# Fitting a two-helix minibinder to the phosphatase NudJ

A glutamate on a helix of NudJ, a phosphatase from Gammaproteobacteria, lies beside an arginine and a leucine, bringing negative charge, positive charge and hydrocarbon close together. A 64-residue minibinder was varied against this mixed surface. Structures and binding outcomes alike were computed, not measured.

Target sequence: MSKKNGQPHLTVAAIVQKDNHFLMVKEIQDGIEVLNQPAGHVENNESLTSAVIRETLEESGWLVEPKGVLGFYTLTPHPEADTYHRICIVCDAIEQTSKELDLDIIESMWVHENEIEKHALRSPLVKKCIDDFLSSQKRNASLIPLNVICNDYL

Starting binder: SRDLRHLALLYEQAAMRGRKVANGEDVEENLRKYKMQKRIYENFAKRFPGYTYDEEKRAMVRKQ

The predicted pose of the binder on its target:
């Protein structure tokens, strides 16, 4: 496992629910198939919401509309790894515009909320984000509104 | 509208990949993603034939 340049990573992930199912992607990590949300690094000159739309499209073929921020999550997978900041953004599914997937993605799939833990997960944050979303939904809690994200100087 | 906003984003995502290719950044990967993003943009754009991307506004605008 190679260590990147020692700098933290800014990433986004899409929480996309439809009919008690979540949009998930399956990828290979260290030789095993693992489940993750559509997710990836924010690119230079790219907003957080543009990044989550782009990653979801590239990894699942789905066009989505961001609705709000669920939360900000931090993971250092082991002591010598870089730290990942993951911003989980709740999105509505609009349509699947492509069946093409990024080369790193084995498949995209809608997974029932009760079936998530039957898969090996990319990281503890995969389950944590889903649990937090379900808890928030049960409580009718509001998401963090997207307008807290200022893009005026992008 | 929402659809025109998404069309503009699709244009910009393809353009981002195109700039990375032009700059020699991970050329094989970015070229593949450029072609994919461009196809998605072009198919979606067929729904809005009277519009074009305006670089200054970073938005779809009606053709003159």
């Amino acid at each position: 496992m190679s260590k990147k340049n020692g700098q933290p990573h800014l990433t986004v992930a899409a929480i996309v629910q439809k009919d008690n199912h979540f949009l998930m992607v399956k990828e290979i990590q260290d030789g095993i198939e693992v489940l993750n949300q559509p997710a990836g690094h924010v690119e230079n000159n790219e907003s957080l919401t543009s990044a989550v739309i782009r990653e979801t499209l590239e990894e699942s073929g789905w066009l989505v509309e961001p609705k709000g921020v669920l939360g900000f999550y931090t993971l250092t997978p082991h002591p010598e790894a870089d730290t990942y900041h993951r911003i989980c953004i709740v999105c509505d599914a609009i349509e699947q515009t492509s069946k093409e997937l990024d080369l790193d993605i084995i498949e995209s799939m809608w997974v029932h909320e009760n079936e998530i833990e039957k898969h090996a997960l990319r990281s503890p944050l995969v389950k944590k984000c889903i649990d937090d979303f379900l808890s928030s939904q049960k409580r009718n809690a509001s998401l963090i509104p997207l307008n807290v994200i200022c893009n005026d100087y992008l | 509208s929402r659809d025109l906003r998404h069309l503009a984003l699709l244009y910009e995502q393809a353009a981002m990949r195109g700039r990375k290719v032009a700059n020699g950044e991970d050329v094989e990967e970015n070229l593949r993603k450029y072609k994919m993003q461009k196809r998605i943009y072009e198919n979606f754009a067929k729904r809005f034939p009277g519009y074009t991307y305006d670089e200054e506004k970073r938005a779809m605008v009606r053709k003159q």

Initially, the binder's first helix ran from target E65 past R54 to E43, while its second faced target L57, E58, L63 and the loop around E100. Each variant was compared with its parent, the best design up to that point.

## 1. R2N+L10F+R17K+M36L

Together, these mutations were predicted to be harmful. Binder R2 had rested against target E65 and I94, L10 had grazed L57, R17 had paired with E58, and M36 had lain against E58 and E100. None of the replacements kept a steady contact, and no single one could be blamed. The parent stayed.

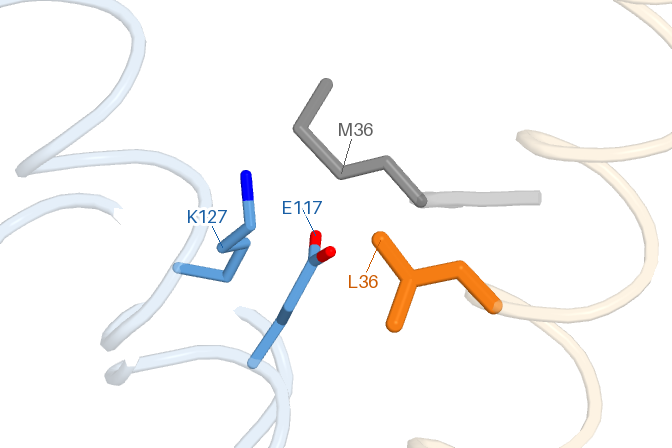
M36L near target E117 and K127, with the old binder superimposed on the new pose; in close-ups, old side chains are gray, new ones orange and target residues blue. Throughout, dashed lines are the polar contacts of just the one model drawn; the text counts only contacts that most of the models share.

## 2. H6Y

Predicted binding was essentially unchanged. Like histidine, the tyrosine in the first helix touched target L63, E65 and I94 and hydrogen-bonded to E65. It added a hydrogen bond to the V64 backbone. Elsewhere, binder R17 gained a salt bridge to target E43 while K33 lost one to E58, so gains and losses may have balanced. The mutation was not kept.

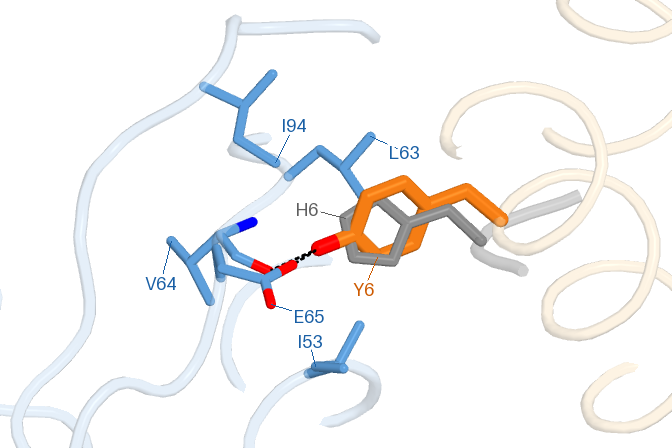
H6Y among target I53, L63, V64, E65 and I94.

## 3. R17Y+R32F+Q37M+R47L

This combination sharply reduced predicted binding, leaving no reliable placement for the binder. The three arginines had formed salt bridges with target E58, D102 and E95, and Q37 had hydrogen-bonded to E58. Removing so many partners for an acidic surface at once was a plausible cause. The parent was retained.

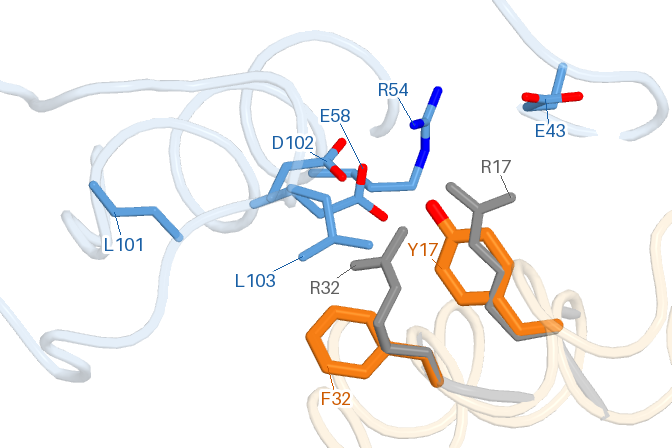
R17Y and R32F, overlaid on the parent's pose, near target R54, E58, D102 and L103.

## 4. F44Y

F44Y was predicted to be helpful and was carried forward. This ring in the second helix lay against target L63 both before and after. The added hydroxyl might have suited a partly exposed position, but it made no identified hydrogen bond. Binder R17 gained a salt bridge to target E43 and H6 stopped packing against E65, so the contacts offered only a partial explanation.

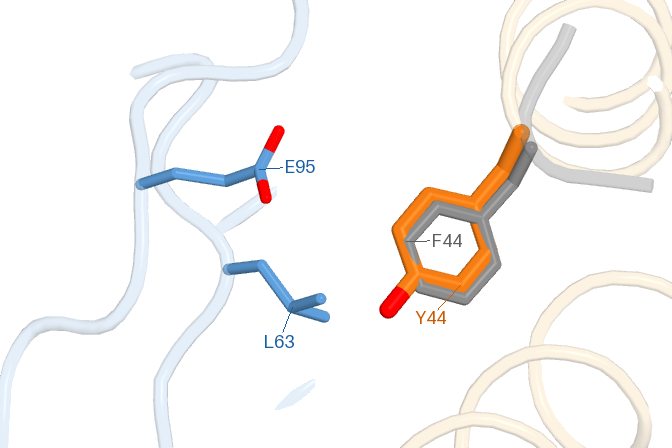
F44Y beside target L63 and E95.

## 5. R17Y

On its own, R17Y was predicted to be very harmful, and the binder could not be confidently positioned. The arginine, in the first helix, had bridged target E43 and E58 despite lying near the positive R54. This parent apparently depended on those ion pairs, which a neutral tyrosine could not supply. Arginine stayed.

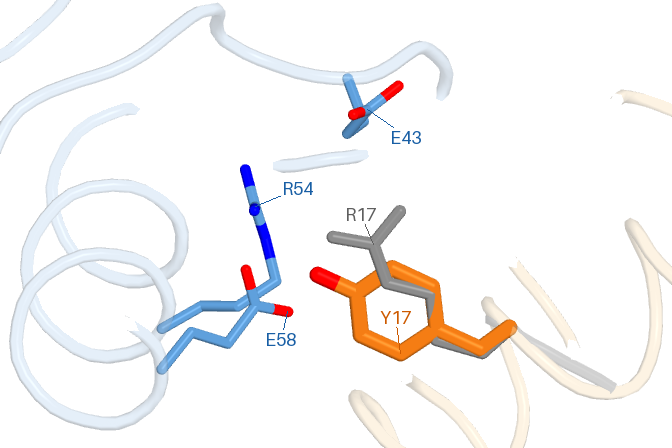
R17Y, overlaid on the parent's pose, with target E43, R54 and E58.

## 6. R2P

Predicted binding was reduced, and the mutation was dropped. Near the start of the first helix, R2 had only brushed target E65 and I94; proline made no lasting contact. Losing a positive charge near E65 may have mattered, though so faint a contact explained little.

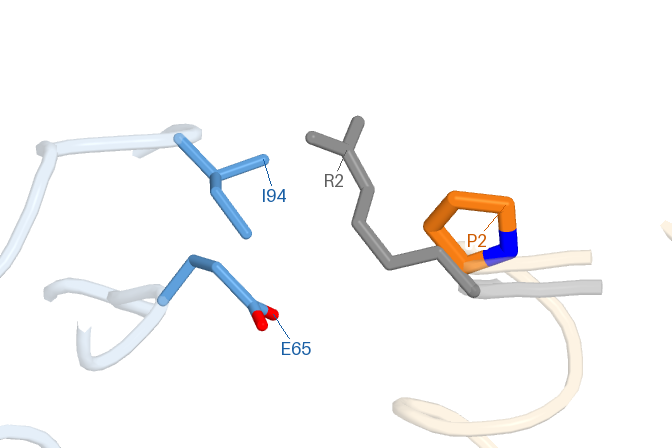
R2P near target E65 and I94.

## 7. R39K

This conservative exchange in the second helix was predicted to be harmful. Both side chains formed a salt bridge with target E100, so the contacts did not account for the difference. Arginine's broad guanidinium group may have held the carboxylate better than lysine's single amine. R39 remained.

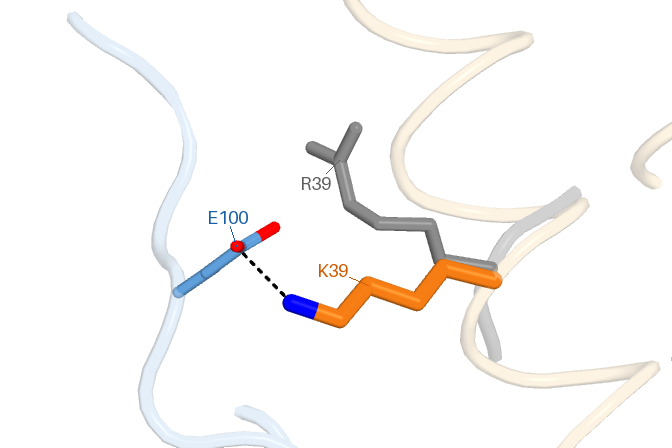
R39K facing target E100.

## 8. L10M

Methionine here improved predicted binding and entered the parent. From the first helix, leucine had scarcely reached target L57, whereas methionine nestled against both L57 and L63. Its longer, flexible, unbranched chain probably fitted this hydrophobic patch better. Binder K20 also gained packing against target E43, although I40 lost its contact with L57.

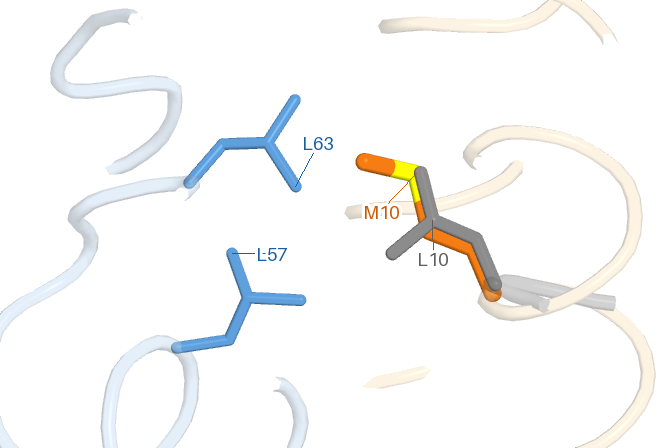
L10M with target L57 and L63.

## 9. Y44L

Predicted binding fell steeply, so tyrosine was retained. Its ring had covered target L63 and T97, but leucine held no steady contact. Binder M10 also lost L63, and M16 and K20 lost their packing against E43. An aromatic ring at position 44 seemed to help seat both helices, a job leucine was perhaps too short to do.

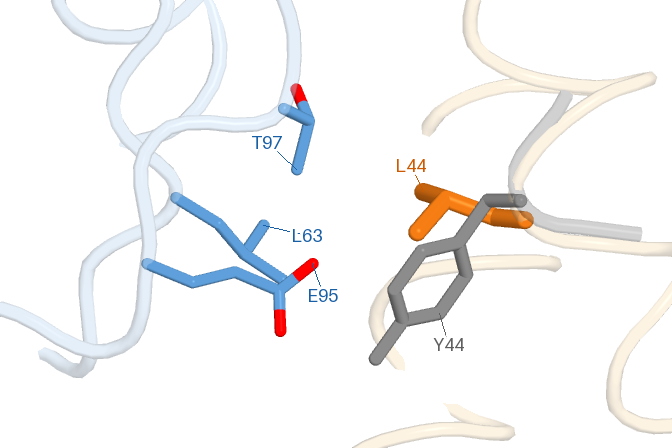
Y44L near target L63, E95 and T97.

## 10. R17Y

With M10 now in the parent, R17Y was predicted to be severely harmful. The arginine's salt bridges to target E43 and E58 were given up, and no dependable arrangement of the complex emerged. The extra packing at position 10 apparently could not compensate, and the parent stayed.

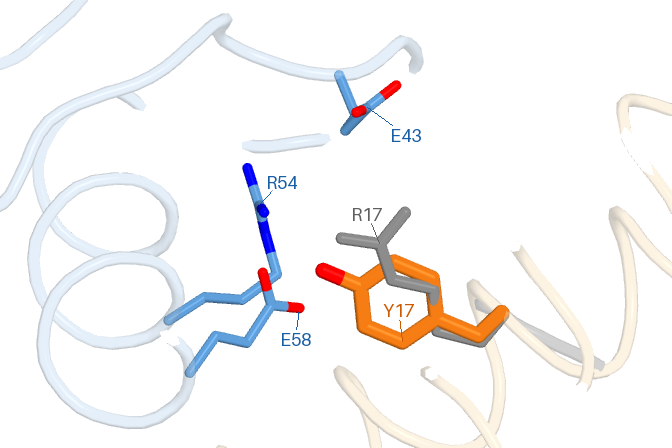
R17Y beside target E43, R54 and E58, superimposed on the parent's pose.

## 11. M36Y

M36Y was predicted to be harmless, but offered no clear gain and was not adopted. Methionine, in the second helix, had lain against target E58 and E100. Tyrosine kept both, reached S98, and hydrogen-bonded to the backbones of L57 and E100. The cost of stripping water from polar groups may have offset these additions: more contacts need not mean better predicted binding.

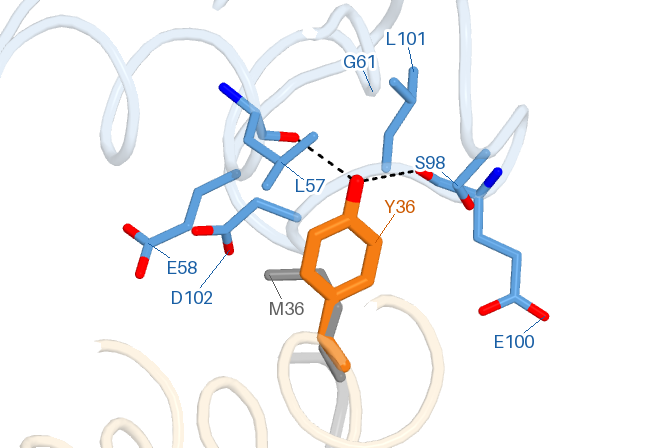
M36Y among target L57, E58, S98 and E100.

## 12. H6Y+Q13W+E28A+E29K

Predicted binding was improved, and all four mutations were carried forward. In the first helix, Q13 had touched only target R54, whereas tryptophan spread across I53, R54 and L57 and hydrogen-bonded to S50. Y6 kept L63, added I94, and exchanged histidine's hydrogen bond to E65 for one to the V64 backbone.

Binder positions 28 and 29 had no steady contacts before or after, although their added net positive charge might have suited the acidic site. Since H6Y alone had been neutral in an earlier parent, W13 was a plausible contributor, but no variant isolated it.

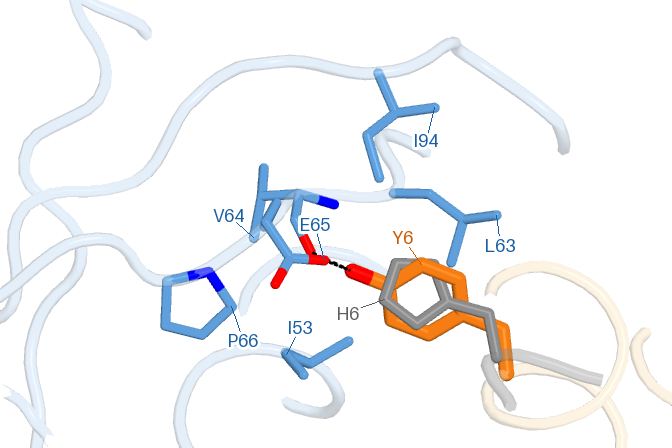
H6Y with target I53, L63, V64, E65 and I94.

## 13. I40E

A large reduction in predicted binding followed, with no trustworthy model of the complex. From the second helix, isoleucine had sat against target L57. Glutamate would have put a charge against that hydrocarbon, near the negative E58 and E100, probably an unfavorable setting on both grounds. Isoleucine was kept.

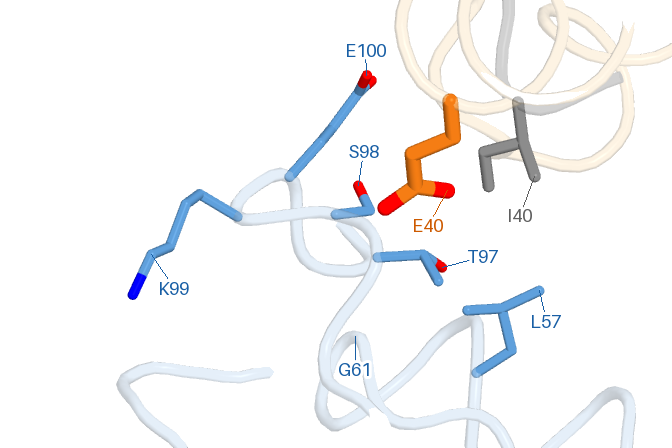
I40E, overlaid on the parent's pose, near target L57, S98 and E100.

## 14. R17Y

In this parent, R17Y was predicted to be helpful, and it was adopted. Tyrosine gave up the salt bridges to target E43 and E58, but hydrogen-bonded to R54 and E58 and rested against E58. It also removed a positive charge from beside R54.

Only the four mutations of variant 12 separated this parent from that of variant 10. Perhaps W13, one helical turn away, and Y6 now anchored the helix well enough to make the ion pairs dispensable. The same mutation had opposite predicted effects in different backgrounds.

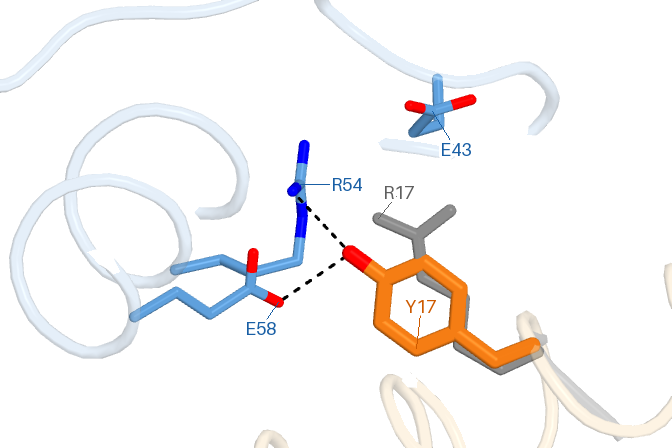
R17Y with target E43, R54 and E58.

## 15. Y6H+Y17I+K20A+M36F

These changes were predicted to be strongly harmful, and the binder's position became uncertain. They removed Y6's bond to the target V64 backbone, Y17's bonds to R54 and E58, and K20's salt bridge to E43. They also put a rigid ring where M36 had fitted against E58 and the E100 loop. The individual costs could not be separated, and the parent stayed.

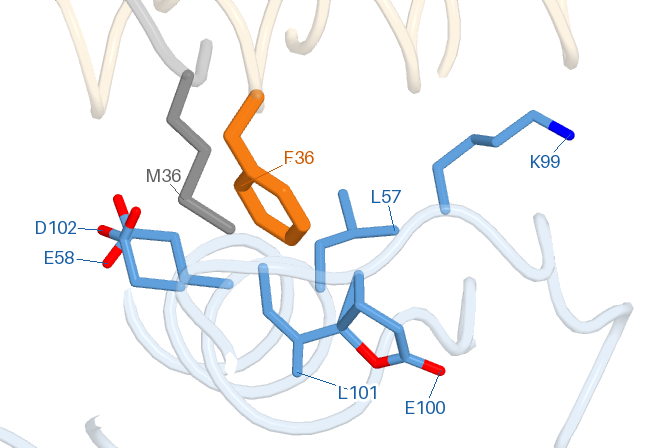
M36F near target E58, E100, L101 and D102.

## 16. L9I+K33R+R39K+R47Y

Predicted binding was greatly reduced, and the variant was discarded. The binder shifted on the target, although position 9 still just grazed S50 and I53. Unlike K33, which had bridged target E58 and D102, R33 hardly reached E58. K39 contacted L101 instead of pairing with E100, and Y47 lost arginine's salt bridge to E95. The second helix's lost ion pairs probably contributed, but their effects were not separated.

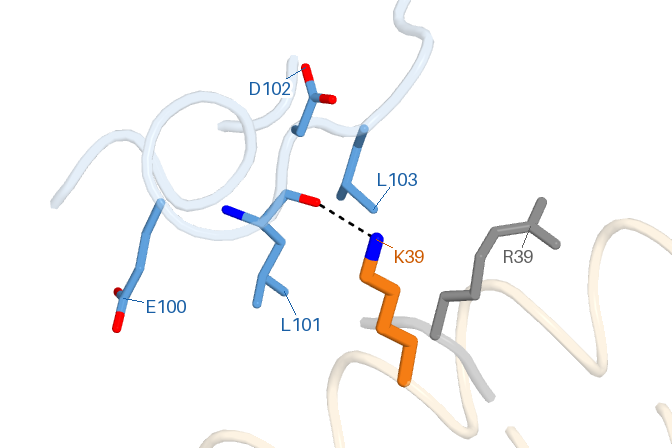
R39K beside target E100, L101, D102 and L103.

## What the predictions favor

Variant 14 was the best design, with a confidently modelled interface and far better predicted binding than the start. It carried H6Y+L10M+Q13W+R17Y+E28A+E29K+F44Y.

Final binder: SRDLRYLALMYEWAAMYGRKVANGEDVAKNLRKYKMQKRIYENYAKRFPGYTYDEEKRAMVRKQ

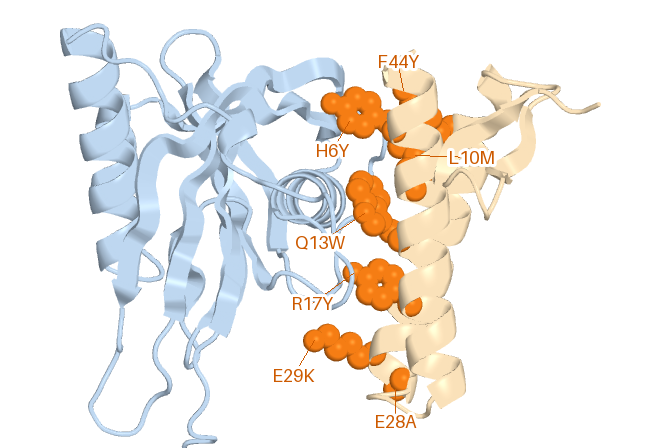
The final complex, with the target pale blue, the binder pale orange and side chains changed from the start as orange spheres.

The predictions favored covering target I53, L57, L63 and I94 with hydrophobic side chains: methionine at binder position 10, isoleucine at 40 and an aromatic ring, preferably tyrosine, at 44. Y6 and W13, adopted within a group, combined packing with hydrogen bonds. Between target R54 and E58, position 17 favored tyrosine once that group was present, and arginine before then.

Around this core, the best model met target E65, E43, D102, E100 and E95 with binder R2, K20, K33, R39 and R47, respectively. K33 and Q37 also engaged E58, and position 36 accepted methionine or tyrosine. The predictions argued against proline at 2, lysine at 39, glutamate at 40, leucine at 44, and removing several salt bridges at once.